# Reshaping a minibinder for a YopX domain protein

A tryptophan flanked by acidic residues marks the last strand of the target, a YopX protein domain-containing protein from Segatella copri. A 91-residue minibinder was modelled against this strand and the surface beside it. All structures and outcomes here are computed predictions, and none was tested experimentally.

Target sequence: MKIKIQEIKDRGNDEERIVLKVLEDCNLCRYLVLDTTFDKDGNLSNKNRHVYAFGDVPVRKGDYVVLYTKVGNDVRQTNANGTTSYFFYWNMLNHIWNNERDIAFLVHYDEWDRLESKD

Starting binder: MTEKERVREVARALARKIMEGKNLKVDLLSITLEGRPFVVLYVRDKEVNRPNDFLYAILARLKSPDTLIAEVEGGPVFEFDAKTKELKRIQ

Predicted starting complex, target first:
Amino acid sequence: MKIKIQEIKDRGNDEERIVLKVLEDCNLCRYLVLDTTFDKDGNLSNKNRHVYAFGDVPVRKGDYVVLYTKVGNDVRQTNANGTTSYFFYWNMLNHIWNNERDIAFLVHYDEWDRLESKD
Amino acid sequence: MTEKERVREVARALARKIMEGKNLKVDLLSITLEGRPFVVLYVRDKEVNRPNDFLYAILARLKSPDTLIAEVEGGPVFEFDAKTKELKRIQ
């Protein structure tokens, strides 16, 4: 993992967002954010799971990646120390992390494939 | 064959079952959660290319070498049997 969850801010408010910290130079394209709950045995217990997949975005060590749940347009800003903050928007109509049981996973995927009808 | 490879193989069979008689595409993402292999299936209309513009997502894990537990995002939980190609609602 070259990116970590730093915090979830403003749970249940318009500015609700997850803040990620870039630990090493990488690309966001292999990372997902999941909103889900697992019980102690690893069984799925939350029916309101949401998944966000990042696009092809090269990032540098020390950058911030911010994912808002609300509607918006992706943007980046240069921080005072020369790093970059990247802002993404899930475009949800409702908040995701307004309950204590709602947790986030930052997940790296190694492999992906696509199947289409009429193969 | 590893468990990771196996869950991906059975998830491909599930994707083919989902697409039968429909104009769909399915992305299959191999992930690991707390040391366990899962596959995320993103189900989209065939014309849609945006990564987060999907009809629904499924989180799948092995129950046994030929069966998955498949949870539809915001929806039911199924057991899928790759031998019989049957989906059975379990929640």

Binder Leu24, Val26, Leu28 and Ser30 paired backbone to backbone with target Ser117, Leu115, Asp113 and Glu111. Each design altered the current lead, the best binder up to that point. Changed residues are always the binder's, and their contact partners the target's.

## 1. F38Y

Binder Phe38 rested against the target's own Phe38. With F38Y in place, the current lead was predicted to be roughly matched as a binder. The tyrosine leaned on target Leu44 instead, apparently an even trade, and was not kept.

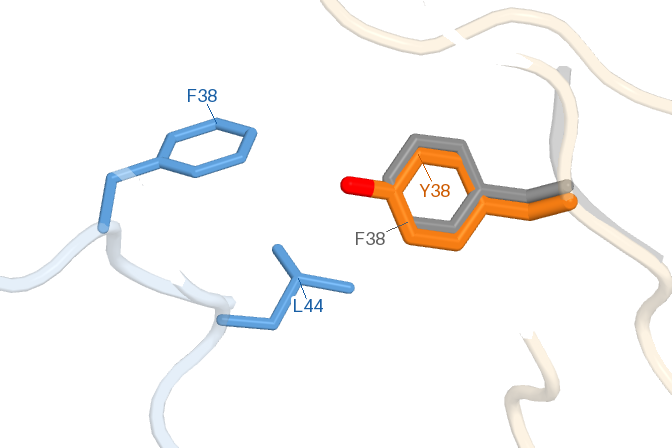
F38Y beside target Phe38 and Leu44, with the old side chain gray, the new one orange and target residues blue. The close-ups each come from a single predicted structure, whose polar contacts are dashed; the discussion ignores those that don't recur across predictions.

## 2. R12Y+V40W+E71D

Arg12 and Glu71 formed salt bridges with target Asp113 and Arg49, while Val40 grazed Leu32. In silico, affinity was on par with the current lead, which stayed. Tyr12 hydrogen-bonded to Asp113, Asp71 to Asn46, and Trp40 reached Leu32, Leu34 and Arg49. These gains may have offset the lost salt bridges.

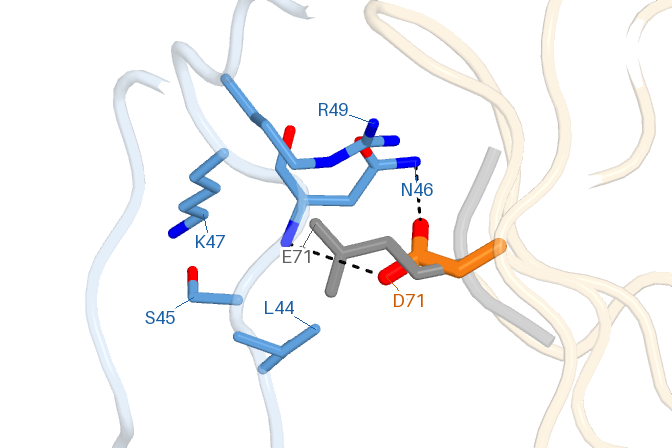
E71D with target Leu44, Asn46 and Arg49.

## 3. M19I+F38Y+E71Y

Met19 lay along target Leu115, Glu116 and Ser117, Phe38 met its target namesake, and Glu71 paired with Arg49. Together, the changes made for a better predicted binder, which became the current lead.

Ile19 kept the methionine's partners, Tyr38 and Tyr71 converged on Leu44, and Tyr71 also lay against Arg49. Aromatic rings can cover both a leucine and an arginine's flat end, which may have outweighed the lost charge pair. No single change can be credited.

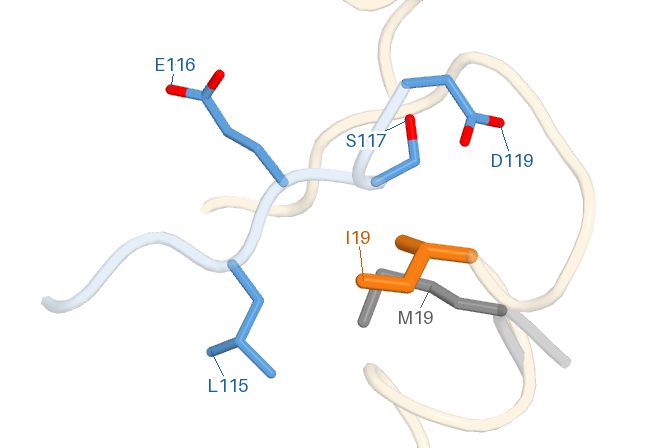
M19I with target Leu115, Glu116 and Ser117.

## 4. V72W

Val72 only brushed target Arg49. Modelled affinity after V72W stood about level with that of the current lead, and valine stayed. Trp72 bonded to Arg49 through its backbone, so the large ring seemingly added little.

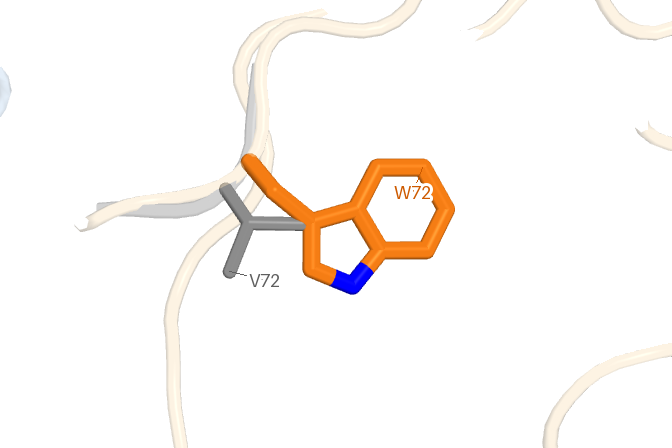
V72W, with no target residue near enough to draw.

## 5. I19A+E34R+Y38F

Ile19 covered target Leu115 through Ser117, Glu34 touched Phe38 and Phe105, and Tyr38 met Leu44. The current lead was predicted to remain the better binder. Arg34 and binder Phe38 retained the existing partners, but Ala19 reached only Ser117. Reduced cover of Leu115 is a plausible cause, though not an isolated one.

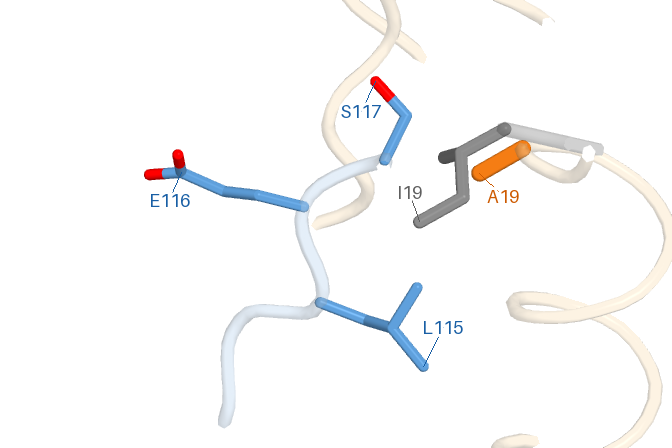
I19A with target Leu115, Glu116 and Ser117.

## 6. A15L+E34Y+Y71R

Ala15 scarcely reached target Leu115, Glu34 touched Phe38 and Phe105, and Tyr71 spanned Leu44 and Arg49. Computed affinity declined relative to the current lead.

Leu15 met Leu115, but binder Arg12 and Arg16 lost it, while Tyr34 contacted Asp39 and Phe105. Arg71 bonded to the Ser45 backbone but left Leu44 and put a positive charge beside Arg49, a possible penalty.

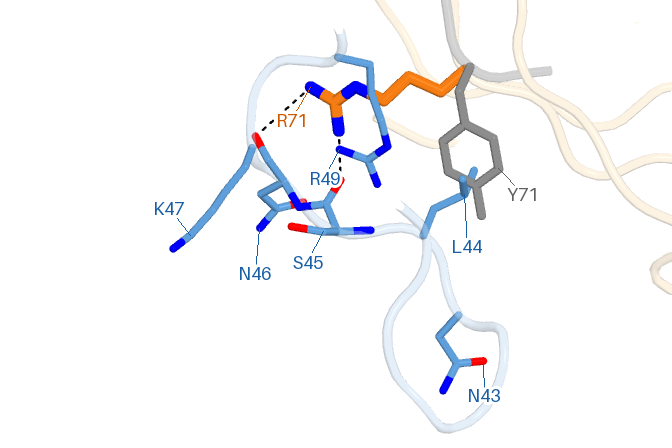
Y71R with target Leu44, Ser45 and Arg49.

## 7. E73H

Glu73 sat against target His50 and hydrogen-bonded to the Val51 backbone. E73H made for an essentially unchanged binder in the model and was not adopted. Histidine preserved both contacts and added Arg49, suggesting that the negative charge was dispensable.

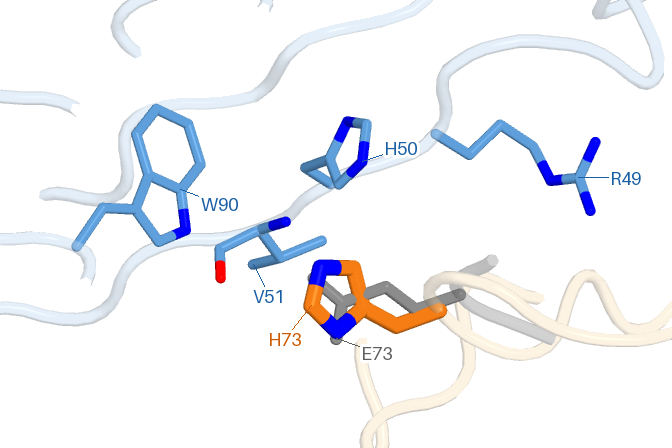
E73H with target Arg49, His50, Val51 and Trp90.

## 8. I19A+L24I+P76G

Ile19 lay over target Leu115 through Ser117, Leu24 paired with Ser117, and Pro76 skimmed Arg49. Predicted affinity afterward stood below that of the current lead. Ile24 kept the pairing and the Gly76 backbone bonded to Arg49, but Ala19 again lost Leu115 and Glu116. The repetition hinted that position 19 needed bulk.

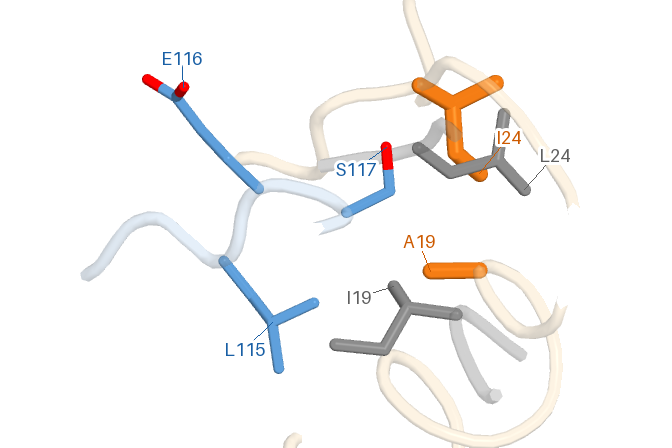
L24I and I19A with target Leu115, Glu116 and Ser117.

## 9. D27G+Y38I+N52S

Asp27 formed a salt bridge with target Arg114, Tyr38 touched Leu44, and Asn52 met Tyr52 while bonding to the Ala53 backbone. The current lead was predicted to be the better binder by far. No reliable bound arrangement emerged, so contacts cannot explain the drop. Glycine may have loosened the pairing strand while removing its salt bridge.

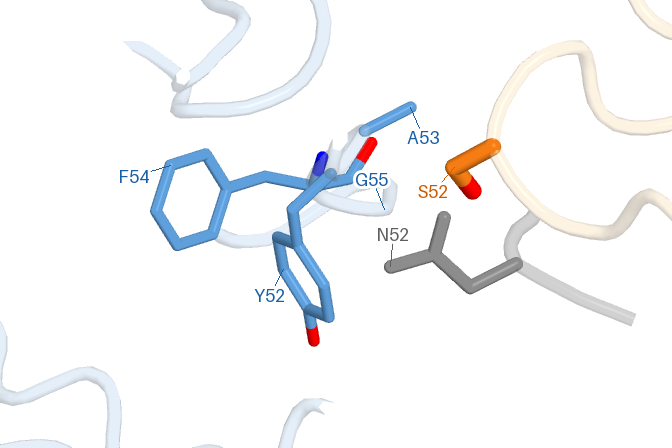
N52S laid onto the earlier design's pose, with target Tyr52, Ala53 and Phe54.

## 10. R8K+N52L+Y71Q

Arg8 rested on target Glu111, Asn52 held Tyr52 and Ala53, and Tyr71 covered Leu44 and Arg49. In silico, affinity fell relative to the current lead.

Lys8 gained a salt bridge with Glu111, but Gln71 turned toward Asn46 and Leu52 kept only Tyr52. Leucine's side chain cannot hydrogen-bond, and losing the Ala53 bond, the aromatic cover or both probably mattered.

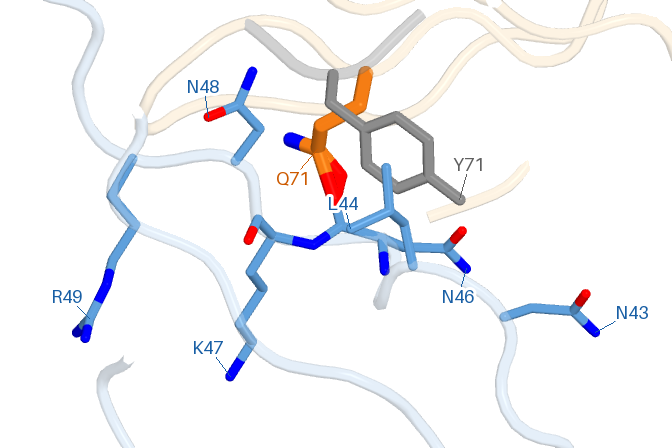
Y71Q with target Leu44, Asn46 and Arg49.

## 11. Y42L

Tyr42 pressed against target Leu32, Val51 and Ala53. Y42L made for a better predicted binder and became the current lead.

Leu42 itself hardly reached Val51 and Ala53, yet binder Val40 now met Leu32, and binder Phe54 and Ala57 met Val51. The smaller side chain probably let its neighbours settle onto this nonpolar patch. A change can thus help while making less contact itself.

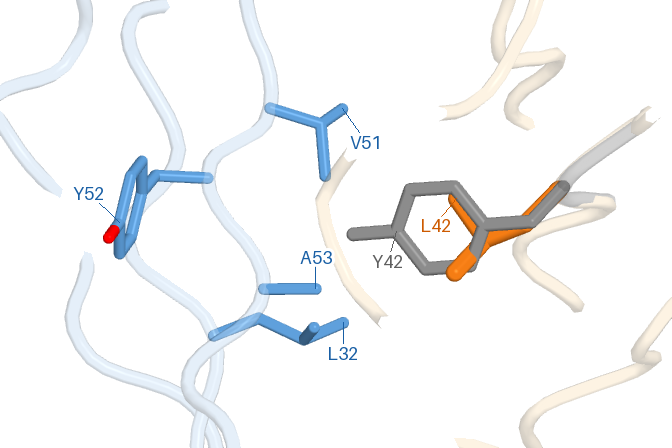
Y42L with target Leu32, Val51 and Ala53.

## 12. E34G+R36K+P76A

Glu34 touched target Phe38 and Phe105, while Arg36 and Pro76 only grazed Asn43 and Arg49, respectively. Computed affinity afterward stood above that of the current lead, and all three changes were carried forward.

Gly34 merely brushed Phe38, and Lys36 and Ala76 had no lasting partners. Binder Leu28 regained Leu115, but other contacts disappeared, so the interface did not clearly explain the gain.

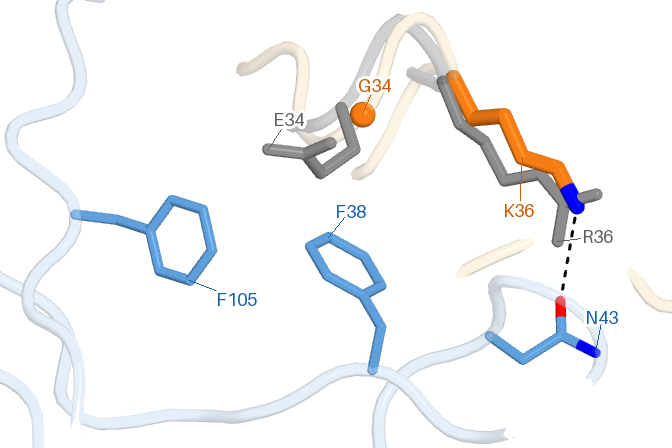
E34G and R36K with target Phe38, Asn43 and Phe105.

## 13. V26W

Val26 paired through its backbone with target Leu115. Set against V26W, the current lead was expected to bind far better. The variant could not be placed on the target with confidence. Tryptophan was probably too bulky here and disturbed the pairing strand.

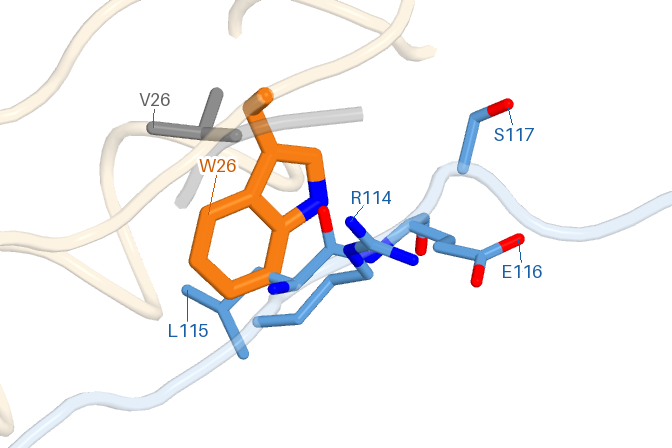
V26W laid onto the earlier design's pose, with target Arg114 through Ser117.

## 14. L42F+K46I+E73K

Leu42 skimmed target Val51 and Ala53, Lys46 engaged Asp119 and the Ser117 backbone, and Glu73 touched His50. Modelled affinity declined sharply relative to the current lead, leaving no trustworthy complex to inspect. Renewed bulk at 42, a lost salt bridge at 46 and positive charge near target Arg49 were all possible causes.

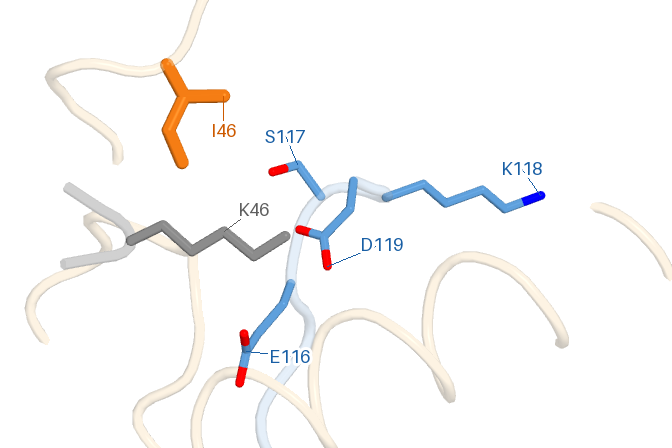
K46I laid onto the earlier design's pose, with target Ser117, Lys118 and Asp119.

## 15. K22Q+L29K+N52G

The Lys22 backbone bonded to target Ser117, Leu29 nestled against Leu32 and Tyr109, and Asn52 held Tyr52 and Ala53. These changes made for a far worse predicted binder than the current lead.

Gln22 kept its bond. Lys29 hydrogen-bonded to Tyr109 but brought charge against nonpolar Leu32. Gly52 lost the Ala53 bond, and binder Pro51 left target Phe54. Either the misplaced charge or the released loop could have been costly.

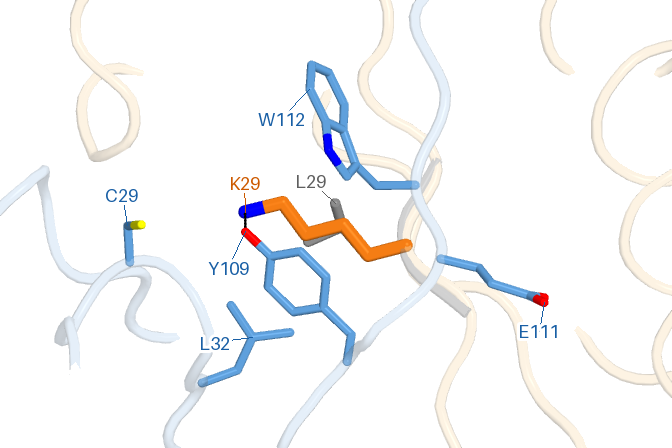
L29K with target Leu32, Tyr109 and Trp112.

## 16. I19V+R44E+N52I

Ile19 covered target Leu115 and Glu116, Arg44 sat near the like-charged Arg114, and Asn52 bonded to Ala53. Predicted affinity afterward stood far below that of the current lead, and the binding geometry was uncertain. Glu44 might have relieved repulsion, but any benefit was apparently overwhelmed, perhaps by losing the asparagine or shortening residue 19.

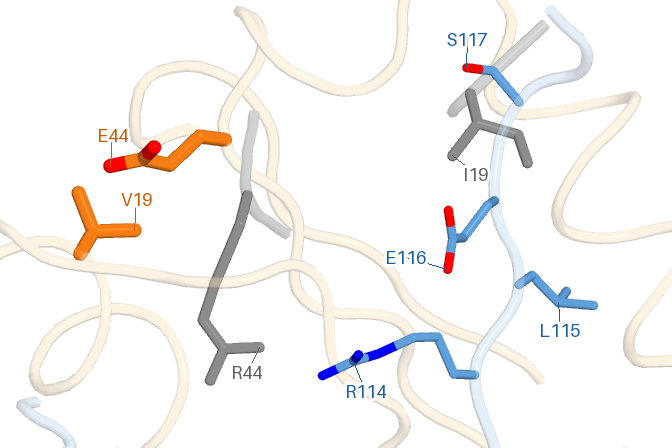
I19V and R44E laid onto the earlier design's pose, with target Arg114, Leu115 and Glu116.

## The resulting binder

Design 12 was the best overall, carrying M19I+E34G+R36K+F38Y+Y42L+E71Y+P76A. It was predicted to bind far better than the start, with a confidently modelled interface.

Final sequence: MTEKERVREVARALARKIIEGKNLKVDLLSITLGGKPYVVLLVRDKEVNRPNDFLYAILARLKSPDTLIAYVEGGAVFEFDAKTKELKRIQ

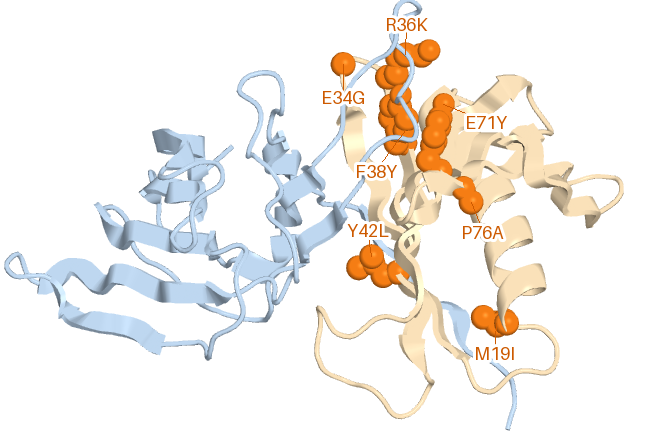
The final complex, with the target pale blue, the binder pale orange and side chains that differ from the start as orange spheres.

## What this target wants

The predictions favor an intact binder strand from Leu24 to Ser30, with compact Val26, acidic Asp27 facing target Arg114, and nonpolar Leu29 against target Leu32 and Tyr109. Around it, they favor a substantial hydrophobic residue at 19 over target Leu115, tyrosines at 38 and 71 around target Leu44, and leucine rather than tyrosine at 42. Binder Asn52 and Lys46 supply polar links to target Ala53 and Asp119. Binder Gly34, Lys36 and Ala76 were favored as a group, for unclear reasons.

The clearest thing to avoid is tryptophan at 26. On the weaker evidence of combined changes, the predictions also disfavor alanine at 19, glycine at 27, lysine at 29, arginine or glutamine at 71, and giving up Lys46 or Asn52.